# A greasy strip with acidic edges: a nanobody on ATP synthase epsilon

## The chemical problem

This site asked a binder to do two things at once. Across the target's strands ran an exposed hydrophobic strip, V8, L41, F67, M76 and V78, which called for close-fitting nonpolar side chains. Around it sat acids, D11, D71, D74 and D80, which called for polar or positively charged partners.

The target was the epsilon chain of an actinomycete ATP synthase, part of the enzyme's rotating central stalk. The binder was a nanobody, a single antibody domain that usually recognizes its target through three loops, CDR1 to CDR3. Every structure and every verdict here was computed; none came from an experiment. Residues are numbered sequentially along each chain, not by an antibody scheme.

Target: MALTVQIVGPDRTLWSGDAASVSVPAADGVLGILPGRQPVLAVLRPGKVTISQSGGASESVDIQGGFVSFDDDDVMIVVDEQDERRADNAEAAVEH

Starting nanobody: QVQLAESGGGLVQAGGSLRLSCAASGRISDFVFMGWFRQAPGKERDFVAGITIRSGRTYYADSVKGRFTITRDNYKNTLYLQMDSLKPEDTAVYYCKGIKASPDGYTATSVWGQGTLVTVSS

Folding the sequences together gives this model.
């Protein structure tokens, strides 16, 4: 079994393909997704999405946040914009 | 269960335009995310464009950025894909997808339409 994975950003697809597993930086910590896992919808923190193959190879994608949807062995990760000028300044100003 | 129905596909010459519609049988405001995917013969189903329903943030594949525009109409419960400057490479069956959260907010359910064929001739 394999996962079908897409990681999409506002302007492009960041990663697409099959994988044996995916790890995502969920709010509660790293969340592992394997084929046959119960469906999940989770908000993601800044961190790494790690995509692992059955042969041991792995790739990672740095994200600023977003969400993950998993259902029927399909992983869809929708990520926030990575423009530091917009995101960092706006979020910092609001939190005060 | 909410159902999705695509329409607007057809035959168009390269450089032309089409507008796809995805009508929901219920409220699209119940979706977290909706999007368009396409599948050409012999290929995997690829992401085309998407939108977060509450915030309205849009997402595009690199191959369609600047040519396609996704929008939603909460009153008509319909998702749209405006496709301009069409190329033969855009020939595919286009599918609408919605992602719903469960009542507890922690699980997802995907809803797919039946697809609508777009053929772009040179």
């Amino acid at each position: 079994m394999a996962l079908t994975v897409q990681i999409v950003g506002p302007d492009r697809t960041l990663w697409s393909g099959d994988a044996a597993s995916v790890s995502v930086p969920a709010a509660d910590g790293v969340l592992g997704i394997l084929p046959g896992r119960q469906p999940v919808l989770a908000v993601l923190r800044p961190g790494k999405v790690t995509i692992s193959q059955s042969g041991g190879a792995s790739e990672s994608v740095d994200i600023q946040g977003g969400f993950v949807s998993f259902d029927d062995d399909d992983v869809m990760i929708v990520v926030d914009e990575q423009d530091e000028r917009r995101a960092d300044n706006a979020e910092a100003a609001v939190e005060h | 269960q909410v159902q999705l129905a695509e329409s607007g596909g057809g035959l168009v010459q390269a450089g032309g335009s089409l507008r796809l519609s995805c009508a929901a049988s219920g409220r699209i405001s119940d979706f977290v995310f909706m999007g368009w995917f396409r599948q050409a013969p012999g290929k995997e189903r690829d992401f085309v464009a998407g939108i977060t329903i509450r915030s309205g943030r849009t997402y595009y594949a690199d191959s369609v950025k600047g040519r396609f525009t996704i929008t939603r109409d909460n009153y008509k419960n319909t998702l749209y894909l405006q496709m301009d400057s069409l190329k033969p490479e855009d020939t595919a069956v286009y599918y609408c997808k919605g992602i719903k959260a469960s009542p507890d907010g922690y699980t997802a359910t995907s809803v797919w339409g039946q697809g609508t064929l777009v053929t772009v001739s040179s």

In the starting model, CDR1 placed V32 on the target's F67, and F33 on F67, M76 and V78. From CDR2, Y59 covered V8, G9, P10 and V78, and its side chain hydrogen-bonded to the backbone of V79. R57 formed a salt bridge with D80. In CDR3, I99 and A108 lay against S69, Y106 paired backbone to backbone with L41, and the backbone of S110 hydrogen-bonded to D71. The framework helped too: K65 bridged to D11, and F47 rested on V8 and M76.

This was the first parent. A mutant replaced the parent only when it was the better predicted binder.

## CDR3 over S69, and Y59 beside P10

The first mutant was I99L/A108V, in CDR3. It was far inferior by the score, and the parent stayed. I99 had touched the target's S69, and A108 had touched L41 and S69; in the mutant, neither new side chain could be placed reliably. Both changes were nonpolar for nonpolar, so fit may have mattered more than greasiness, but the pair couldn't say which mutation did the harm.

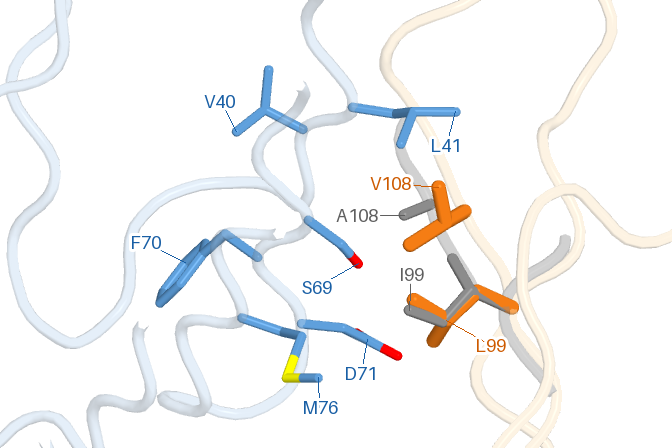
I99L and A108V laid onto the earlier design's pose, old side chains gray and new ones orange, with target residues V40, L41, S69, F70, D71 and M76 in blue. Here and below, any dashes link polar atoms that lie close in one sampled model; some don't hold up in repeat predictions, and the text doesn't count them.

Next came Y59R/S110G, joining a CDR2 change to a CDR3 change. The predicted effect was strongly negative, and the parent was kept. Y59 had covered V8, G9, P10 and V78, while S110 had held D71 through its backbone. Neither contact survived in a trustworthy model. Arginine's charge probably suited that largely nonpolar surface poorly, though S110G may have shared the blame.

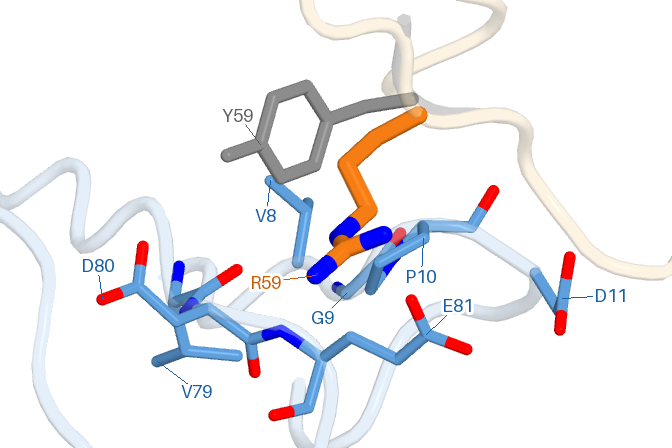
Y59R laid onto the earlier design's pose, with target residues V8, G9, P10, D11, V79, D80 and E81.

Y59I then tested that CDR2 position alone. It was predicted to be highly deleterious, so the parent held. Isoleucine is nonpolar, yet it has neither tyrosine's aromatic ring nor its hydroxyl, and the model lost its grip on the V8, G9 and P10 surface. Greasiness alone, it seems, didn't replace tyrosine.

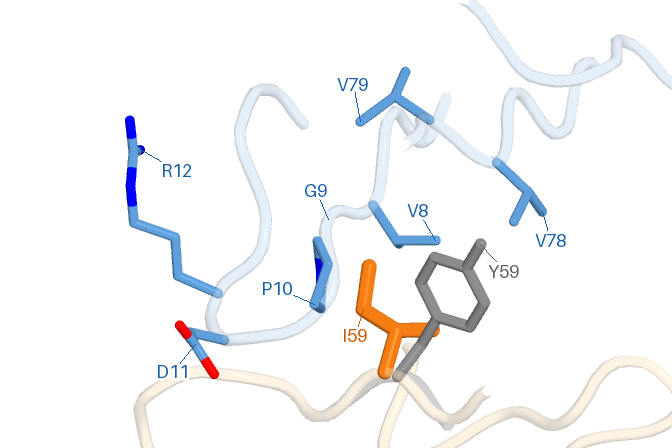
Y59I laid onto the earlier design's pose, with target residues V8, G9, P10, D11, R12, V78 and V79.

## CDR3 beside P39, and CDR1 on F67

D104G/T107Q changed two CDR3 residues. This mutant was superior by the score and became the parent. The contacts don't explain why. Residue 104 had no steady target contact before or after, and residue 107 lay against P39 both times. Y59 even lost its side-chain hydrogen bond to the backbone of V79. The gain belongs to the pair, since neither mutation was tried alone.

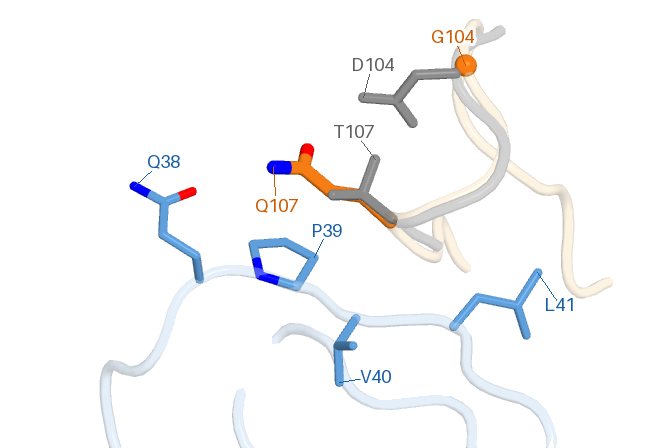
D104G and T107Q, with target residues Q38, P39, V40 and L41.

V32I/R54S combined a CDR1 change with a CDR2 change. It was a poorer predicted binder than the new parent and was dropped. Yet its contacts looked richer: I32 kept F67 and added L41, and Y59 recovered its bond to V79. R54 had no steady contact, and neither did S54. The contact list offers no reason for the loss.

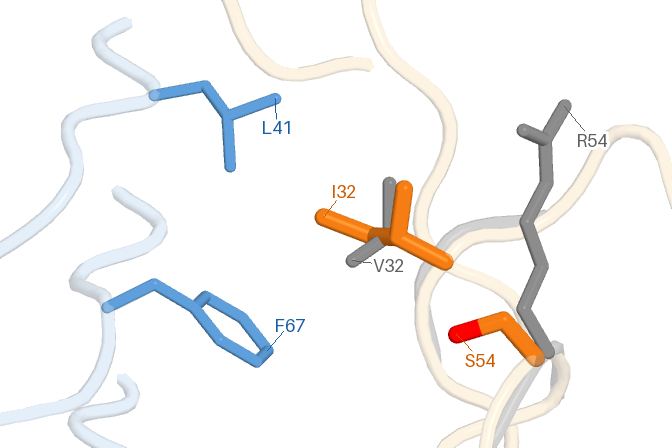
V32I and R54S, with target residues L41 and F67.

V32I alone was inferior by a wide margin, and the parent stayed. The contacts were the same as in the double mutant: F67 kept, L41 added, the Y59 bond to V79 regained. So the extra contact didn't pay by itself. Perhaps isoleucine's added bulk cost something the contacts don't show.

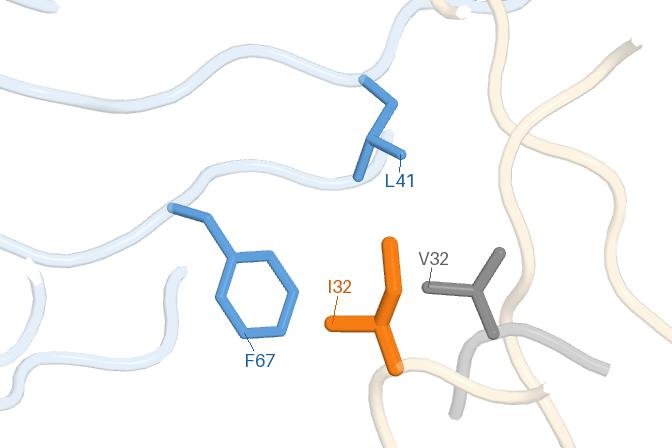
V32I alone, with target residues L41 and F67.

F33S/T58S altered the neighboring CDR1 position and a CDR2 residue. The pair was predicted to be severely deleterious, leaving the parent unchanged. F33 had covered F67, M76 and V78, in the middle of the hydrophobic strip, while T58 had only grazed P10. Small, polar serine probably couldn't fill phenylalanine's place, although T58S was never separated from it.

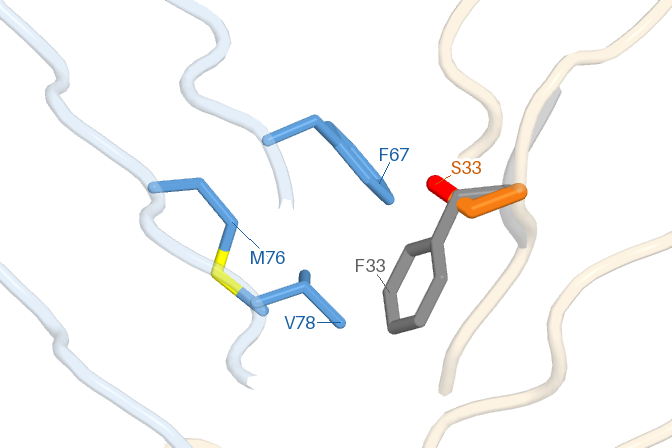
F33S laid onto the earlier design's pose, with target residues F67, M76 and V78.

## CDR3 between D71 and L41

S110H, a single CDR3 mutation, had a positive predicted effect and became the parent. S110 had touched only D71, with a backbone hydrogen bond. H110 kept that bond, added a side-chain hydrogen bond to S69, and reached F70 and D74 as well. Histidine is larger than serine, polar, and able to carry positive charge, which plausibly suits a patch holding two acids. Elsewhere, F37 gained contact with Q6 while F47 lost its backbone bond to that residue.

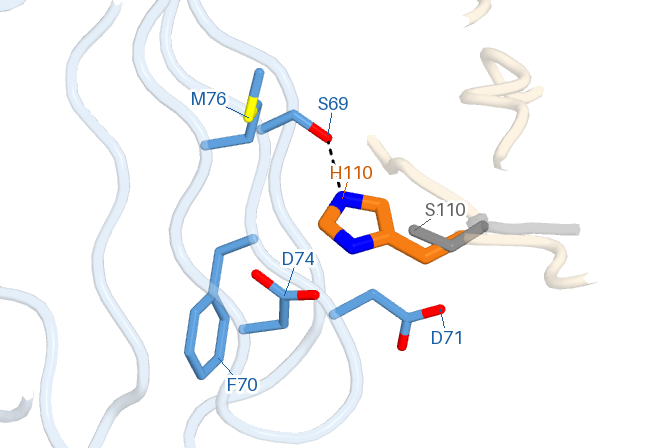
S110H, with target residues S69, F70, D71, D74 and M76.

S102T/Y106S altered two more CDR3 residues. By the score it was inferior, so the histidine-bearing parent remained. Residue 102 made no steady contact in either form. Residue 106 kept its backbone pairing with L41 despite losing the whole tyrosine ring. Nothing in the contacts accounts for the drop or assigns it to one mutation.

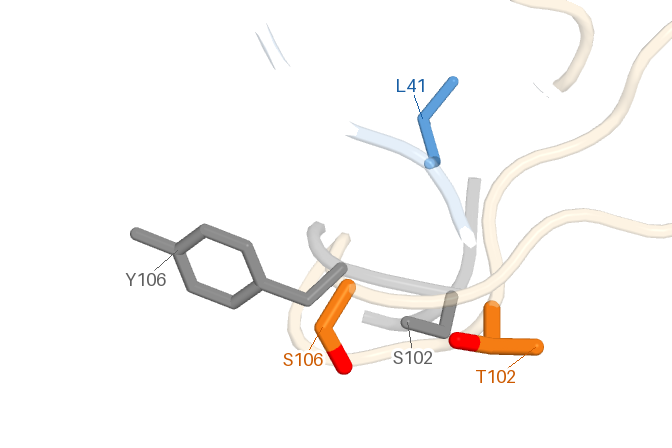
S102T and Y106S, with target residue L41.

## CDR2, CDR1 and the start of CDR3

Y59W offered the CDR2 position a different aromatic ring. It was a far poorer predicted binder, and the parent was retained. Y59 had still been covering V8, G9, P10 and V78; no dependable placement emerged for W59. Tryptophan is aromatic but bulkier than tyrosine, so size may have been the obstacle.

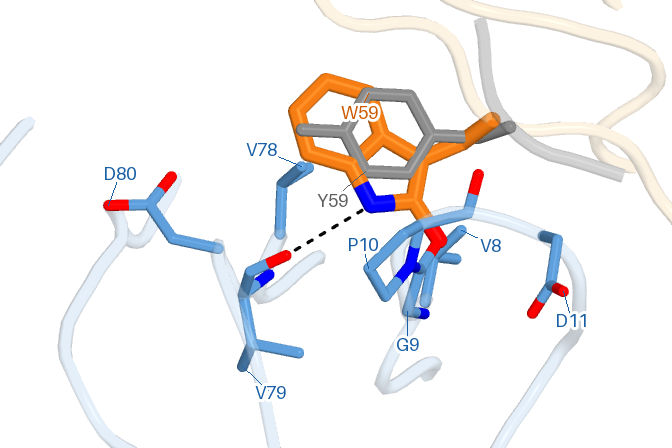
Y59W, with target residues V8, G9, P10, D11, V78, V79 and D80.

R57H/A101V paired CDR2 with CDR3. The predicted effect was heavily negative, and the parent stood. In this parent R57 made only slight contact with D80, and A101 only slight contact with L41; both were lost from any reliable model. Histidine is shorter than arginine and often uncharged, which could weaken its appeal to an acid, but A101V may equally have been responsible.

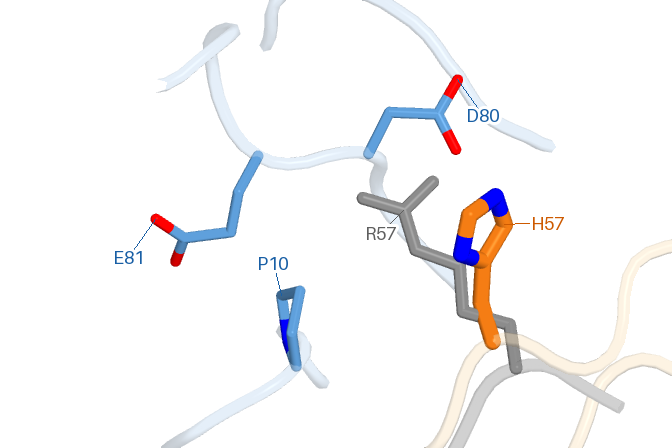
R57H, with target residues P10, D80 and E81.

F33I/T109R again combined CDR1 with CDR3. It was greatly inferior by the score and wasn't carried forward. F33's contacts with F67, M76 and V78 disappeared, as did T109's light touch on D71. Isoleucine is nonpolar but lacks the aromatic ring, which may have left the strip poorly covered. T109R put a positive charge near an acid without rescuing the pair, and its own effect is unknown.

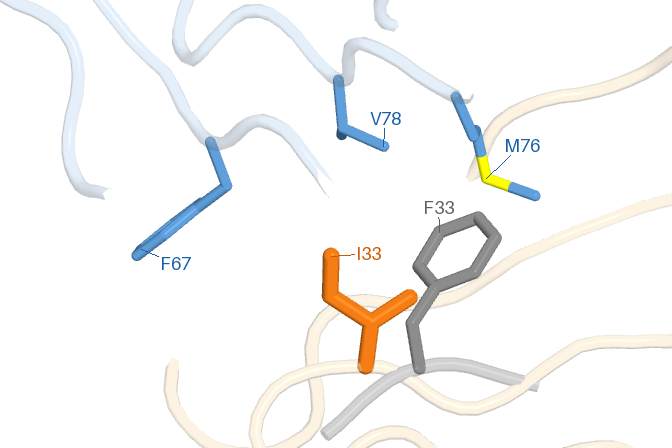
F33I, with target residues F67, M76 and V78.

I99L appeared this time without A108V. It was predicted to be strongly deleterious, and the parent stayed. I99 now touched both S69 and M76, and leucine kept neither with confidence. The two side chains have the same atoms but branch differently, so shape is the likeliest culprit. This mutation was damaging without any partner.

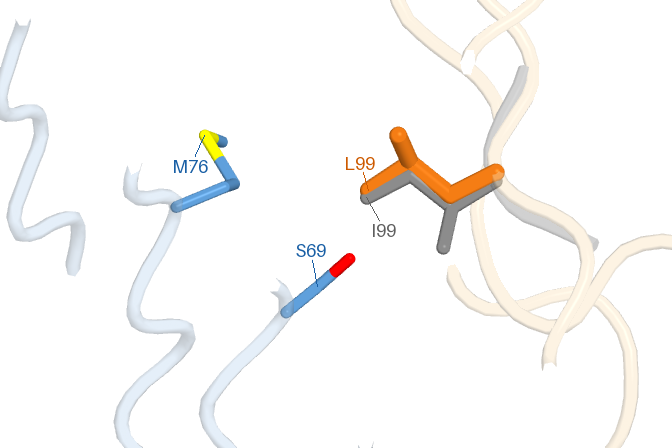
I99L laid onto the earlier design's pose, with target residues S69 and M76.

## Around F67 and L41

V32A/Y106W shrank a CDR1 side chain and enlarged one in CDR3. It was a much poorer predicted binder, and the parent was kept. Before, V32 had touched F67, and Y106 had paired through its backbone with L41; after, neither contact could be trusted. Alanine offers F67 less surface, and that may have contributed, but the pair doesn't separate the causes.

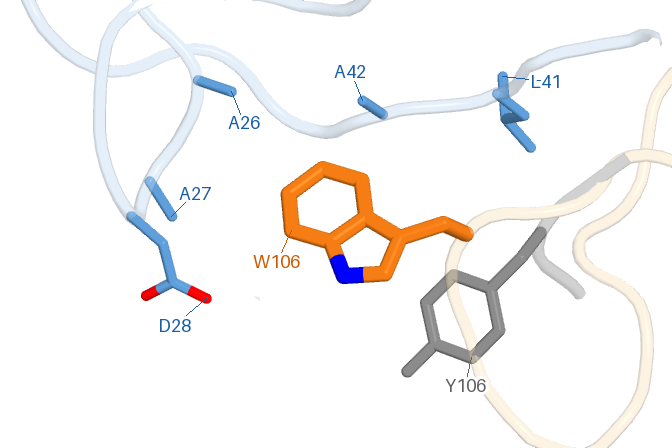
Y106W, with target residues A26, A27, D28, L41 and A42.

V32I/P103D joined a CDR1 change to a CDR3 change. It was predicted to be essentially neutral, so the parent stayed. I32 again touched L41 as well as F67, and Y59 again bonded to the backbone of V79. Residue 103 had no steady contact in either form. V32I had done far worse alone, but that was before S110H. Either P103D or the changed background could account for the difference.

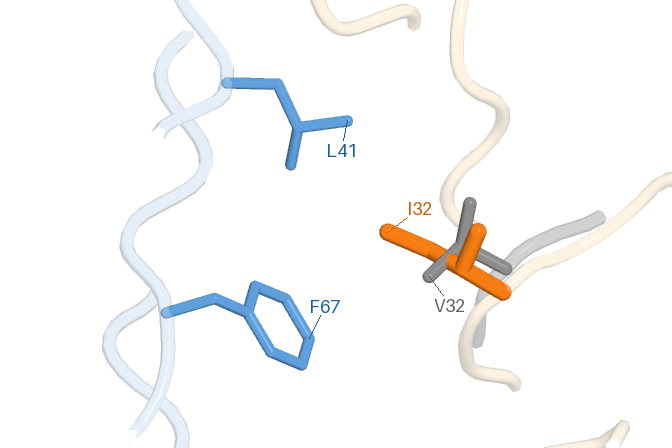
V32I, with target residues L41 and F67.

S55D/Y106S brought together CDR2 and CDR3. This mutant was superior by the score and became the parent. Residue 55 made no steady contact before or after, and S106 preserved the backbone pairing with L41. The contacts therefore leave the gain unexplained. Y106S had also been present in the inferior S102T/Y106S, so its effect depended on its partner, or was outweighed by it.

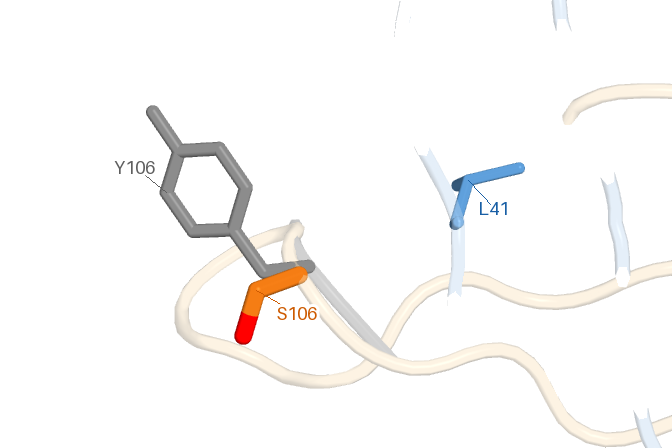
Y106S, with target residue L41.

S106I then changed the new serine alone. The predicted effect was sharply negative, and the parent remained. The backbone pairing with L41 was gone, leaving only faint contact, even though A108 picked up L41 nearby. Tyrosine and serine had both kept that pairing, so its loss is a reasonable explanation for the fall.

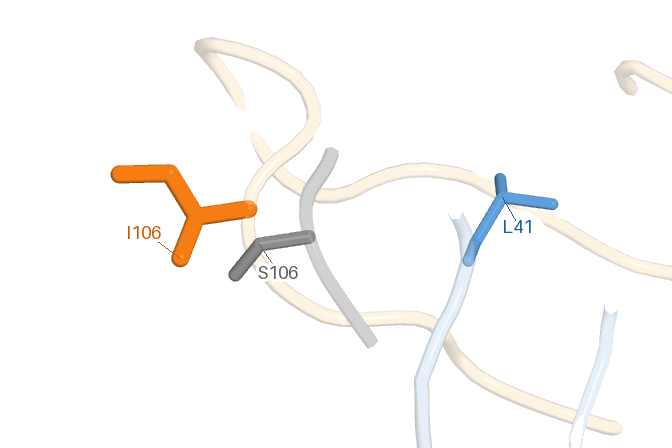
S106I, with target residue L41.

The best design was thus the start plus S55D/D104G/Y106S/T107Q/S110H. It was far superior to the start by the score, and its interface was modelled with confidence.

Final design: QVQLAESGGGLVQAGGSLRLSCAASGRISDFVFMGWFRQAPGKERDFVAGITIRDGRTYYADSVKGRFTITRDNYKNTLYLQMDSLKPEDTAVYYCKGIKASPGGSQATHVWGQGTLVTVSS

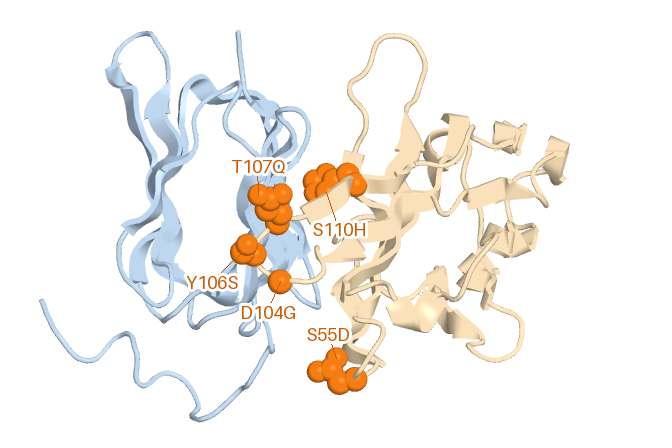
The whole final complex, with the target pale blue, the binder pale orange, and the side chains that differ from the start shown as orange spheres.

## What this target wants from a binder

The predictions favor a snug nonpolar core with polar contacts at its edge. Over V8, G9, P10 and V78, tyrosine at binder position 59 is the clearest preference: isoleucine and tryptophan each failed alone, and arginine failed alongside S110G. At 99, isoleucine is favored over leucine, despite their similarity.

Phenylalanine at 33 suits F67, M76 and V78, though both replacements were tested with partners. Valine at 32 is the safer choice against F67. Isoleucine there never improved on the parent, and extra contact with L41 was no guarantee of a better prediction.

Near S69, D71 and D74, the predictions favor histidine at 110, a larger polar side chain that can be positively charged. In the final model, K97 also bridged to D74, K65 bridged to D11, and R57 hydrogen-bonded to the backbone of D80. Keeping these positive residues is sensible, although only R57 was varied, and then with a partner. Negative charge facing the target's acids is best avoided: E44 sat close to D18, a possible weak spot that no mutant tested.

At 106, what matters most appears to be the backbone pairing with L41. Serine preserved it and isoleucine didn't. The benefits of D104G/T107Q and S55D/Y106S should be credited to the pairs, because the contacts don't show how either one helped.